Changing a nanobody against a lipocalin-like protein

The target, a lipocalin-like domain-containing protein from a Saprospiraceae bacterium: MRIVVLCLFVLTLVSCNRDPHVSSAMVVGAWEVVSAERNGKETETLNGAYFEFGDNGTMTSNYLGEDETSLFSVNDAMIKQVRPDQSEIDFKVEKMIPDTMILATSIQTIPFRFVMRKINSEHEAN

The starting nanobody: DVQLQESGGGLVQAGGSLRLSCAASGSISSFLIVGWWRQAPGKEREFVARINKGGSILLADSVKGRFTISIDSAENTLALQMNRLKPEDTAVYYCFAQRGGTYWGQGTQVTVSS

Co-folded model of the target and the binder:
Amino acid sequence: MRIVVLCLFVLTLVSCNRDPHVSSAMVVGAWEVVSAERNGKETETLNGAYFEFGDNGTMTSNYLGEDETSLFSVNDAMIKQVRPDQSEIDFKVEKMIPDTMILATSIQTIPFRFVMRKINSEHEAN
Amino acid sequence: DVQLQESGGGLVQAGGSLRLSCAASGSISSFLIVGWWRQAPGKEREFVARINKGGSILLADSVKGRFTISIDSAENTLALQMNRLKPEDTAVYYCFAQRGGTYWGQGTQVTVSS
């Protein structure tokens, strides 16, 4: 009985605690915000937001209100944005699967969470 | 440079319908996202609807079930079908398109009388 309880506890802990592996190649592309939270509450004010991550290390987004091009880098489950004024914003990647990325950040001490879908480009075939 | 031009605005009675169109100087299918925002006098800009390159649609809660967004690739236009219009829908409606930045139209006035 004690051994069975200990094994179940270990299995559940291992399952619950992994950050996703994230590479810059997985991030590169265009993404649209499909839902967002501001300070823990759903908001529609970000429904017009998009993120473009270039393979040249630049990103373009309007999530701060207006279009802005900045630099980005990817380390582990973090995306670091370096803005033109040299300020930095860190996004934690909470989920990464082929067509979905969930980002969390804090802007002026307010937590934001973005659920984003990858915008598929038409692939020319044949 | 991309130019966007809205049309189809006007005066309509509450409960009526209007169809807005947005013509683009470049191929509308080349954009990542196209859609509509609106601005009523004395209010902030409000998201209305968008459609992405893959056909995925998002509508604001305030227009869900009443408005429909679509692309006509043959005519190279974005459309907004607005049904069961309310006085609260009165605004200038702006078309937008996104590809490496955002392009805006000049707006078309929609006025819904009670």
């Amino acid at each position: 009985m004690r051994i069975v309880v200990l094994c179940l506890f270990v299995l559940t802990l291992v399952s619950c605690n992994r950050d996703p592996h994230v590479s810059s190649a997985m991030v590169v592309g265009a993404w649209e915000v499909v839902s967002a939270e501001r300070n823990g509450k759903e908001t529609e004010t970000l429904n017009g937001a998009y993120f473009e991550f270039g393979d040249n290390g630049t990103m373009t987004s309007n999530y701060l209100g207006e279009d802005e091009t900045s630099l980005f880098s990817v380390n582990d489950a973090m995306i670091k944005q370096v803005r033109p004024d040299q300020s930095e914003i860190d996004f934690k990647v909470e989920k990464m699967i082929p067509d979905t990325m969930i980002l969390a950040t804090s802007i002026q001490t307010i937590p934001f969470r973005f659920v984003m879908r990858k915008i598929n480009s038409e692939h020319e075939a044949n | 440079d991309v130019q966007l031009q809205e049309s189809g605005g006007g005066l309509v009675q509450a409960g009526g319908s209007l169809r807005l169109s947005c013509a683009a100087s470049g191929s509308i299918s080349s954009f990542l996202i196209v859609g509509w925002w609106r601005q009523a006098p004395g209010k902030e800009r409000e998201f209305v609807a968008r459609i992405n390159k893959g056909g995925s649609i998002l509508l604001a809660d305030s227009v869900k079930g009443r408005f429909t967004i679509s692309i006509d690739s043959a005519e190279n236009t974005l459309a907004l079908q607005m049904n069961r219009l309310k006085p609260e829908d009165t605004a200038v409606y702006y078309c937008f398109a996104q590809r490496g930045g955002t392009y805006w139209g000049q707006g078309t006035q929609v006025t819904v009388s009670s």

The site spans target strands bearing E32, V34, Y50, E52 and R117, and loops bearing E44, N47, G48, D67 and I119. Numbering runs sequentially along each chain, without an antibody scheme. All structures and outcomes here are computed, and none is measured. Each trial changes the nanobody and is compared with the parent, the best design so far.

Trial 1. Q: R50 in CDR2 forms a salt bridge with target E32 and hydrogen-bonds to the target backbone at V33 and N47. Q98 in CDR3 bonds to target G48's backbone and lies against target Y50. Are R50→K and Q98→H beneficial, detrimental or neutral?
A: Beneficial, by prediction, and this becomes the parent. K50 keeps the bridge and backbone bonds, H98 keeps only the Y50 contact, and nanobody L58 gains target V34. Lysine may supply the charge with less crowding, but neither change is isolated.

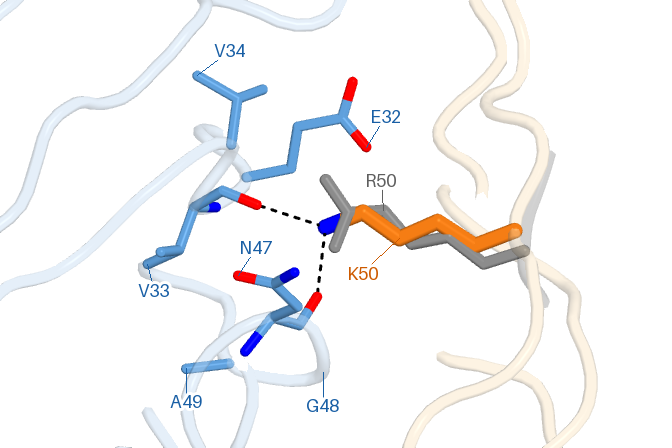
R50→K near target E32, V33 and N47, with the old side chain gray, the new orange and target residues blue. Each close-up shows one of several predicted models, with close polar atoms joined by dashes; the text goes by what most predictions agree on, which may be fewer bonds.

Trial 2. Q: I33 in CDR1 rests on target E32 and I119, and S56 in CDR2 on target R117. After I33→V and S56→D, how does binding compare with the parent's?
A: It is predicted to be far better, and both changes carry forward. V33 touches only E32, while D56 stays against R117 but puts a negative charge near E32. These contacts do not explain so large a gain.

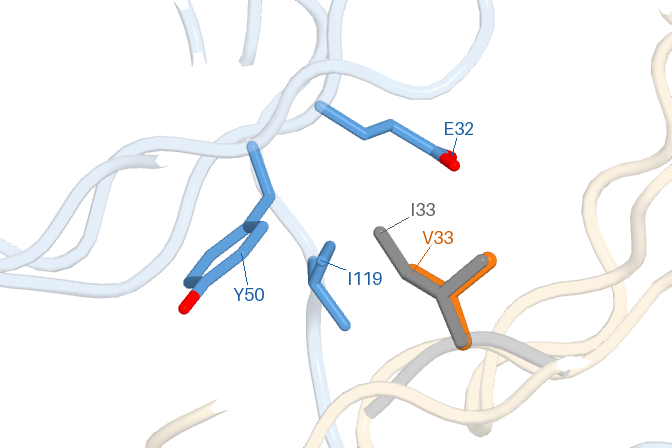
I33→V near target E32, Y50 and I119.

Trial 3. Q: G54 in CDR2 grazes target N120, and D56 leans on target R117. Do G54→D and D56→S give a stronger binder, a weaker one, or no change?
A: A far weaker one in the prediction, with no reliable pose. Shifting the acid along the loop may unsettle it, though either change could be responsible.

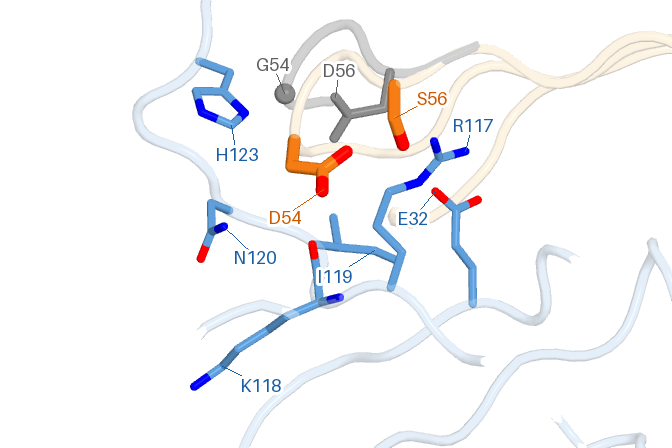
G54→D and D56→S overlaid on the parent's pose, near target E32, R117 and N120.

Trial 4. Q: D56 sits against target R117, near E32. In this parent, H98 contacts target Y50 and bonds to G48's backbone. Which label fits D56→S with H98→Q: beneficial, detrimental or neutral?
A: Neutral, as computed, and the parent stays. The restored residues keep the packing and the bond, and the like-charge pairing disappears. This suggests that the earlier gains owe more to K50 and V33.

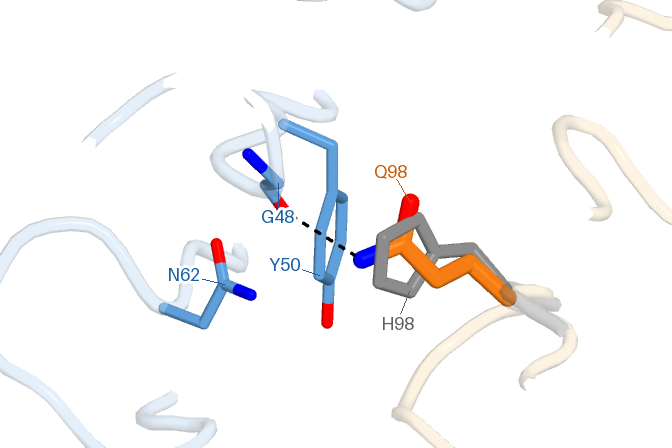
H98→Q near target G48, Y50 and N62.

Trial 5. Q: K53 in CDR2 brushes the target's I119 to H123 loop, while D56 meets target R117. How does binding compare after K53→R and D56→G?
A: It is predicted to be far worse, and no convincing pose emerges. Glycine may loosen CDR2, or arginine may crowd the target loop.

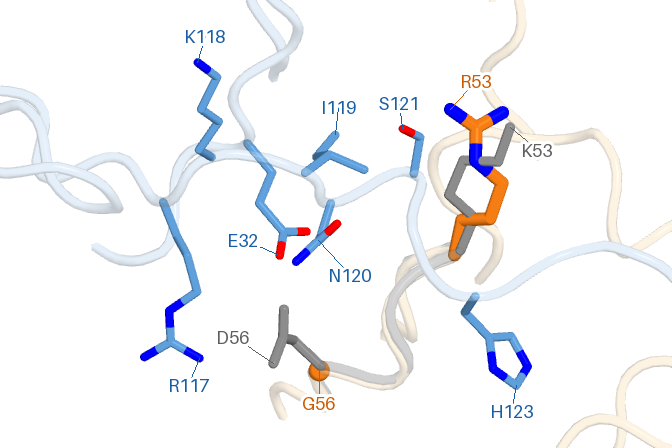
K53→R and D56→G near target E32, R117 and I119 to S121.

Trial 6. Q: K50 pairs with target E32 and bonds to the target backbone; L59 in CDR2 hardly reaches target E44. With K50→M and L59→Y, is the binder stronger, weaker or unchanged?
A: Far weaker by prediction, with its placement uncertain. Methionine has roughly lysine's reach without its charge or hydrogen-bond donors, a likely cause, although tyrosine may contribute.

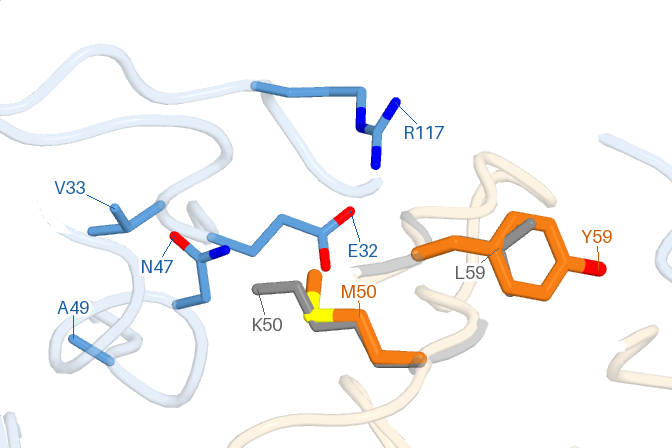
K50→M and L59→Y overlaid on the parent's pose, near target E32, V33 and N47.

Trial 7. Q: K50 bridges to target E32, and I57 in CDR2 skims target R117. Are K50→Q and I57→D beneficial, detrimental or neutral?
A: Strongly detrimental, as modelled. Q50 hydrogen-bonds to E32 but loses the salt bridge and backbone bonds. D57's backbone bonds to R117, while nanobody V33 and W37 lose their contacts with target E32 and G48. A neutral amide seems a poor substitute for the charged amine.

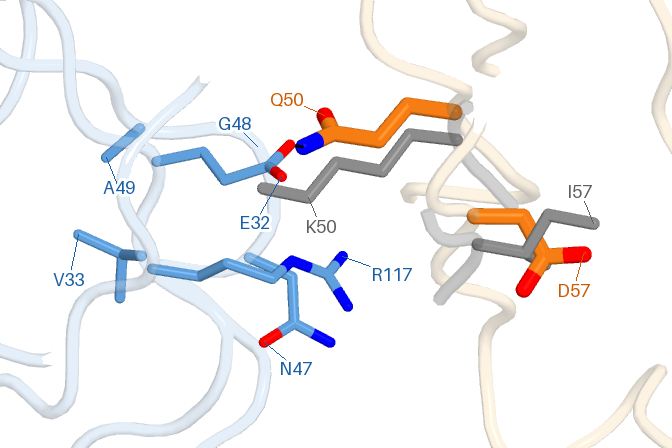
K50→Q and I57→D near target E32, N47 and R117.

Trial 8. Q: G54 lies at the edge of target N120, and L58 in CDR2 covers target V34 and N47. How does binding compare after G54→Q and L58→M?
A: It is predicted to be worse. M58 keeps leucine's partners, Q54 bonds to the target backbone at K118 and N120, and D56 bridges to target R117. Nanobody N52 loses target I119, however, so the added bonds may come at the cost of fit.

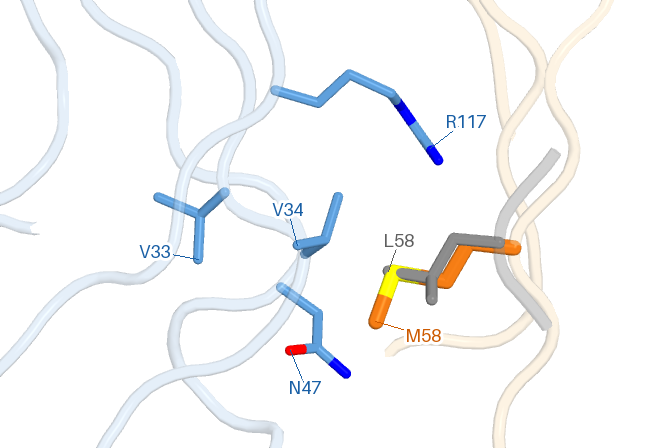
L58→M near target V34, N47 and R117.

Trial 9. Q: K50 engages target E32, V33 and N47, and D56 touches target R117. Do K50→F and D56→E make the binder stronger, weaker or no different?
A: Far weaker in the prediction, and it docks differently. F50 lies on target T58 and T69 to L71, and E56 on target P84, near the like charge of E68. A nonpolar ring probably cannot satisfy lysine's polar site.

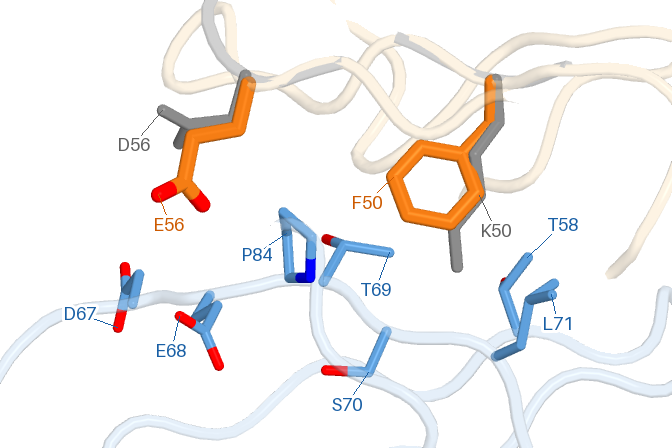
K50→F and D56→E near target T58, E68 to L71 and P84, with the parent laid onto the variant's pose.

Trial 10. Q: K50 pairs with target E32, while T102 in CDR3 bonds to target D67 through both backbone and side chain. Are K50→Y and T102→K beneficial, detrimental or neutral?
A: Strongly detrimental by prediction, leaving no dependable pose. Lysine might seem suited to D67, but the changes remove both the charge at 50 and threonine's short-reaching hydroxyl, and either loss could matter.

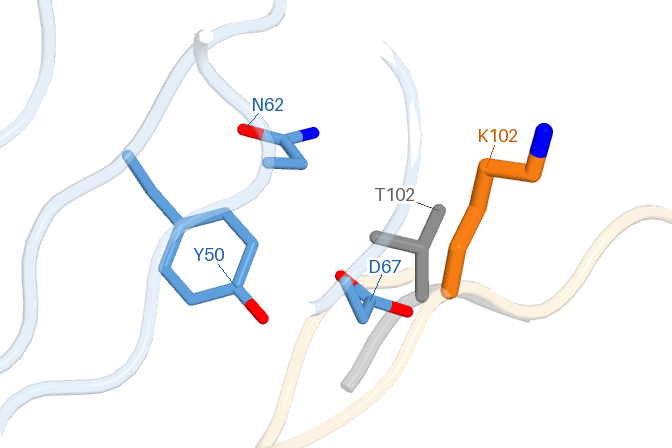
T102→K overlaid on the parent's pose, near target Y50, N62 and D67.

Trial 11. Q: L32 in CDR1 nestles against target A30, E52 and I119, and K53 brushes the target's I119 loop. How does binding compare after L32→M and K53→T?
A: It is predicted to be comparable, so the parent stays. M32 trades A30 for target Y50, and T53 just reaches I119. A flexible nonpolar chain apparently serves at 32, and K53's charge seems dispensable.

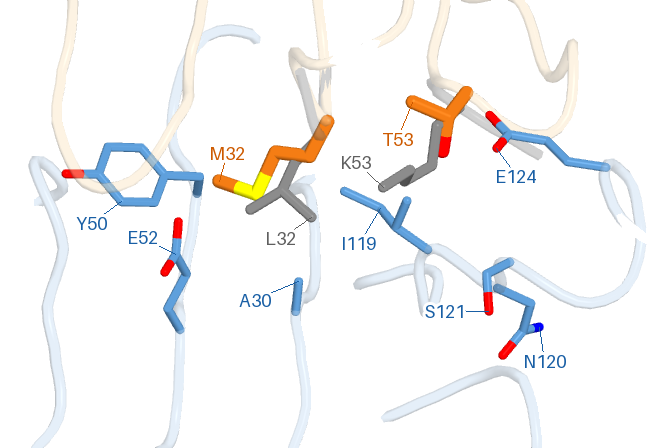
L32→M and K53→T near target A30, Y50, E52 and I119.

Trial 12. Q: K53 lightly touches the target's I119 loop, and L58 rests on target V34 and N47. With K53→I and L58→F, is the binder stronger, weaker or unchanged?
A: Far weaker, as computed. I53 meets target S121, while F58 keeps V34 but exchanges N47 for E32. The ring may crowd the acid that K50 pairs with, though isoleucine could share the blame.

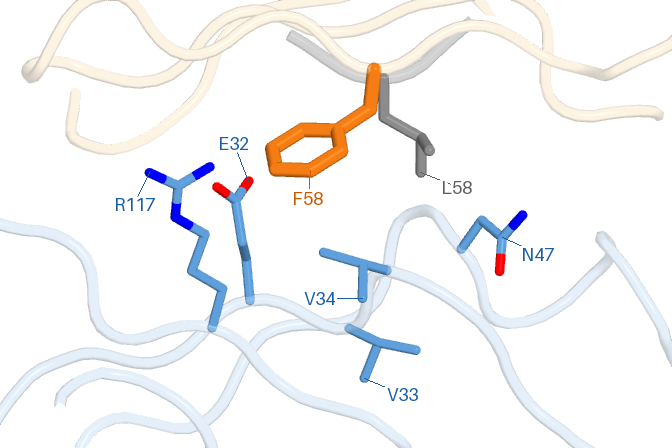
L58→F near target E32, V34 and N47.

Trial 13. Q: K50 bridges to target E32, and T102 bonds to target D67. Which label fits K50→Q with T102→K: beneficial, detrimental or neutral?
A: Strongly detrimental in the prediction, with no settled pose. Glutamine at 50 fares poorly alongside either second change, which points toward the missing charge.

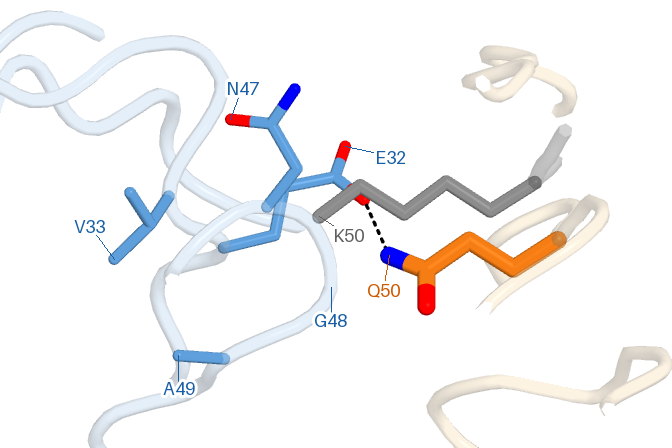
K50→Q near target E32, V33 and N47.

Trial 14. Q: L32 contacts target A30, E52 and I119, and I57 skims target R117. How does binding compare after L32→N and I57→H?
A: It is predicted to be far worse, and the nanobody cannot be placed reliably. Polar asparagine probably suits A30 and I119 poorly, though losing I57 may also disturb CDR2.

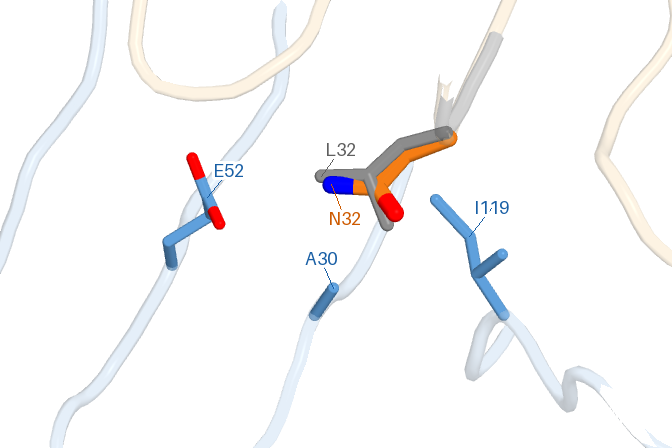
L32→N overlaid on the parent's pose, near target A30, E52 and I119.

Trial 15. Q: I51 in CDR2 has no lasting target contact, and G54 grazes target N120. Do I51→V and G54→D give a stronger binder, a weaker one, or no change?
A: Essentially no change is predicted, and the parent stays. V51 remains out of contact, D54 bonds to N120's backbone, and D56 bridges to target R117. Since G54→D and D56→S are each tolerated in other pairings, trial 3's result may reflect their combination.

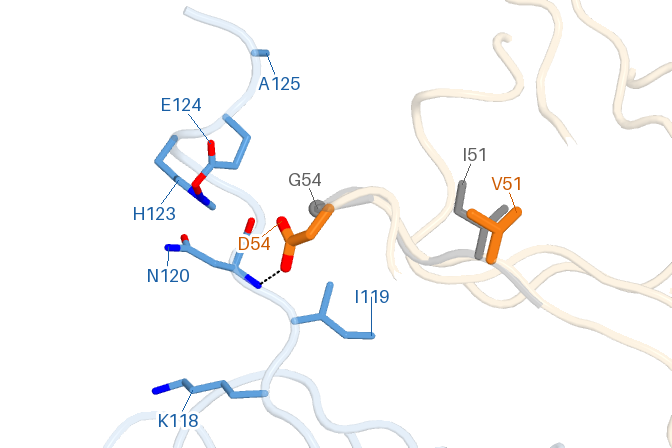
I51→V and G54→D near target K118, I119 and N120.

Trial 16. Q: L32 lies on target A30, E52 and I119, and T102 bonds to target D67. Are L32→Y and T102→L beneficial, detrimental or neutral?
A: Strongly detrimental, as modelled. Y32 loses E52, and L102 touches target Y50 but holds D67 only through its backbone. H98 switches its bond from target G48 to E52, and nanobody N52 loses I119. The bulkier side chains may shift the interface.

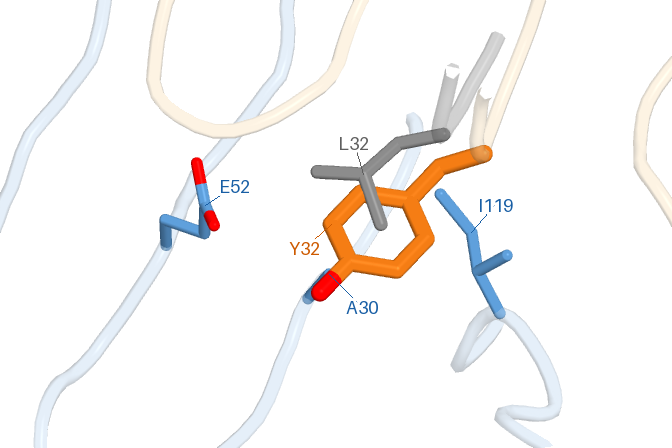
L32→Y near target A30, E52 and I119.

Trial 17. Q: N52 in CDR2 hydrogen-bonds to target E32 and touches target I119, while L59 hardly reaches target E44. How does binding compare after N52→D and L59→R?
A: It is predicted to be far worse, without a trustworthy pose. Aspartate replaces a donor with a negative charge beside E32, so repulsion is plausible, although arginine's part is unknown.

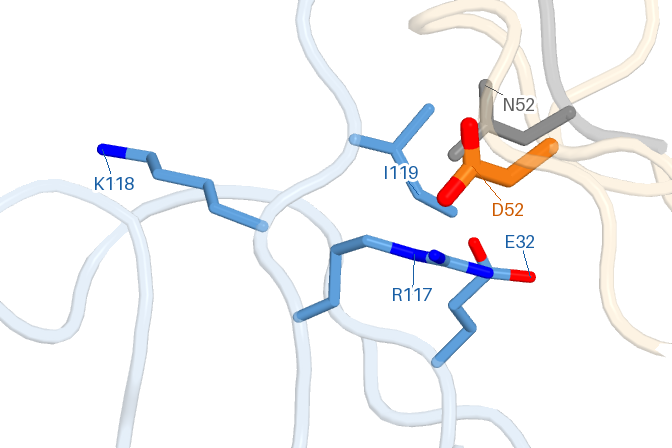
N52→D overlaid on the parent's pose, near target E32, R117 and I119.

Trial 18. Q: H98 contacts target G48 and Y50, and T102 bonds to target D67. With H98→V and T102→F, is the binder stronger, weaker or unchanged?
A: Far weaker by prediction, with no clear pose. Neither new side chain can hydrogen-bond, which probably weakens CDR3's hold.

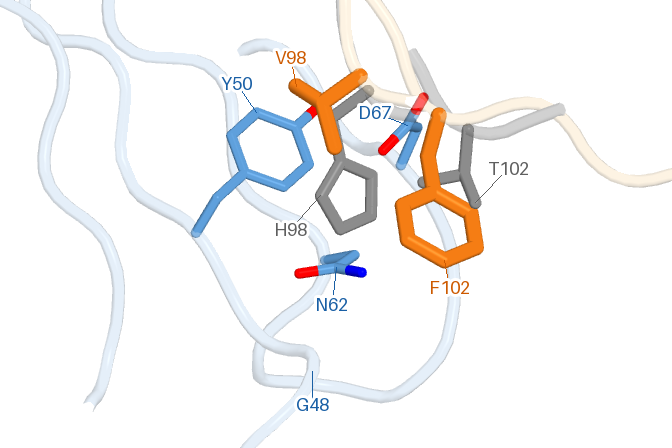
H98→V and T102→F near target G48, Y50 and D67.

Trial 19. Q: I51 makes no steady target contact, and D56 leans on target R117. Are I51→P and D56→Y beneficial, detrimental or neutral?
A: Strongly detrimental, as computed, and the pose is unresolved. Proline may distort the backbone between K50 and N52, or tyrosine may be too bulky beside R117.

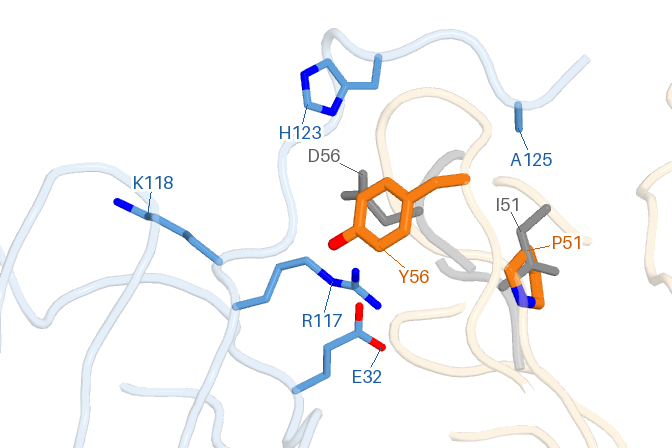
I51→P and D56→Y overlaid on the parent's pose, near target E32 and R117.

The best design comes from trial 2 and carries I33→V, R50→K, S56→D and Q98→H. It is predicted to bind far better than the start, with a confidently modelled interface.

Its sequence: DVQLQESGGGLVQAGGSLRLSCAASGSISSFLVVGWWRQAPGKEREFVAKINKGGDILLADSVKGRFTISIDSAENTLALQMNRLKPEDTAVYYCFAHRGGTYWGQGTQVTVSS

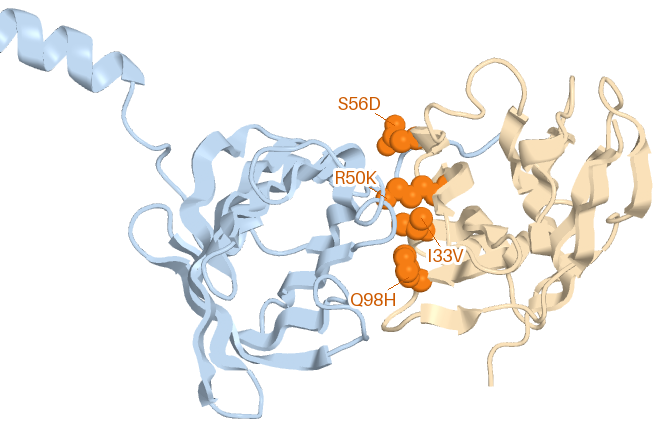
The final complex, with the target pale blue, the nanobody pale orange and changed side chains as orange spheres.

What does this target want? Since the changes come in pairs, each preference is an inference. The predictions favor a positive side chain at nanobody position 50, with lysine bridging target E32 and bonding to the target backbone at V33 and N47. Beside it, they favor a neutral donor, N52, and a compact valine at 33.

For packing, they favor leucine or methionine at nanobody position 32, against target I119, and leucine at 58, over target V34, with framework W37 and F47 covering the target's T45 to G48 loop. In CDR3, they favor histidine or glutamine at 98, backbone bonds from G100 and G101 to target E52 and Y50, and threonine at 102 for target D67. Position 56 accepts aspartate or serine.

The predictions argue against an uncharged residue at 50, an acid at 52, aromatic rings at 32 or 58, and larger side chains at 102. Extra hydrogen bonds from position 54 bring no predicted gain, and even the lightly engaged I57 and L59 deserve caution, since every variant replacing either is predicted to bind far worse.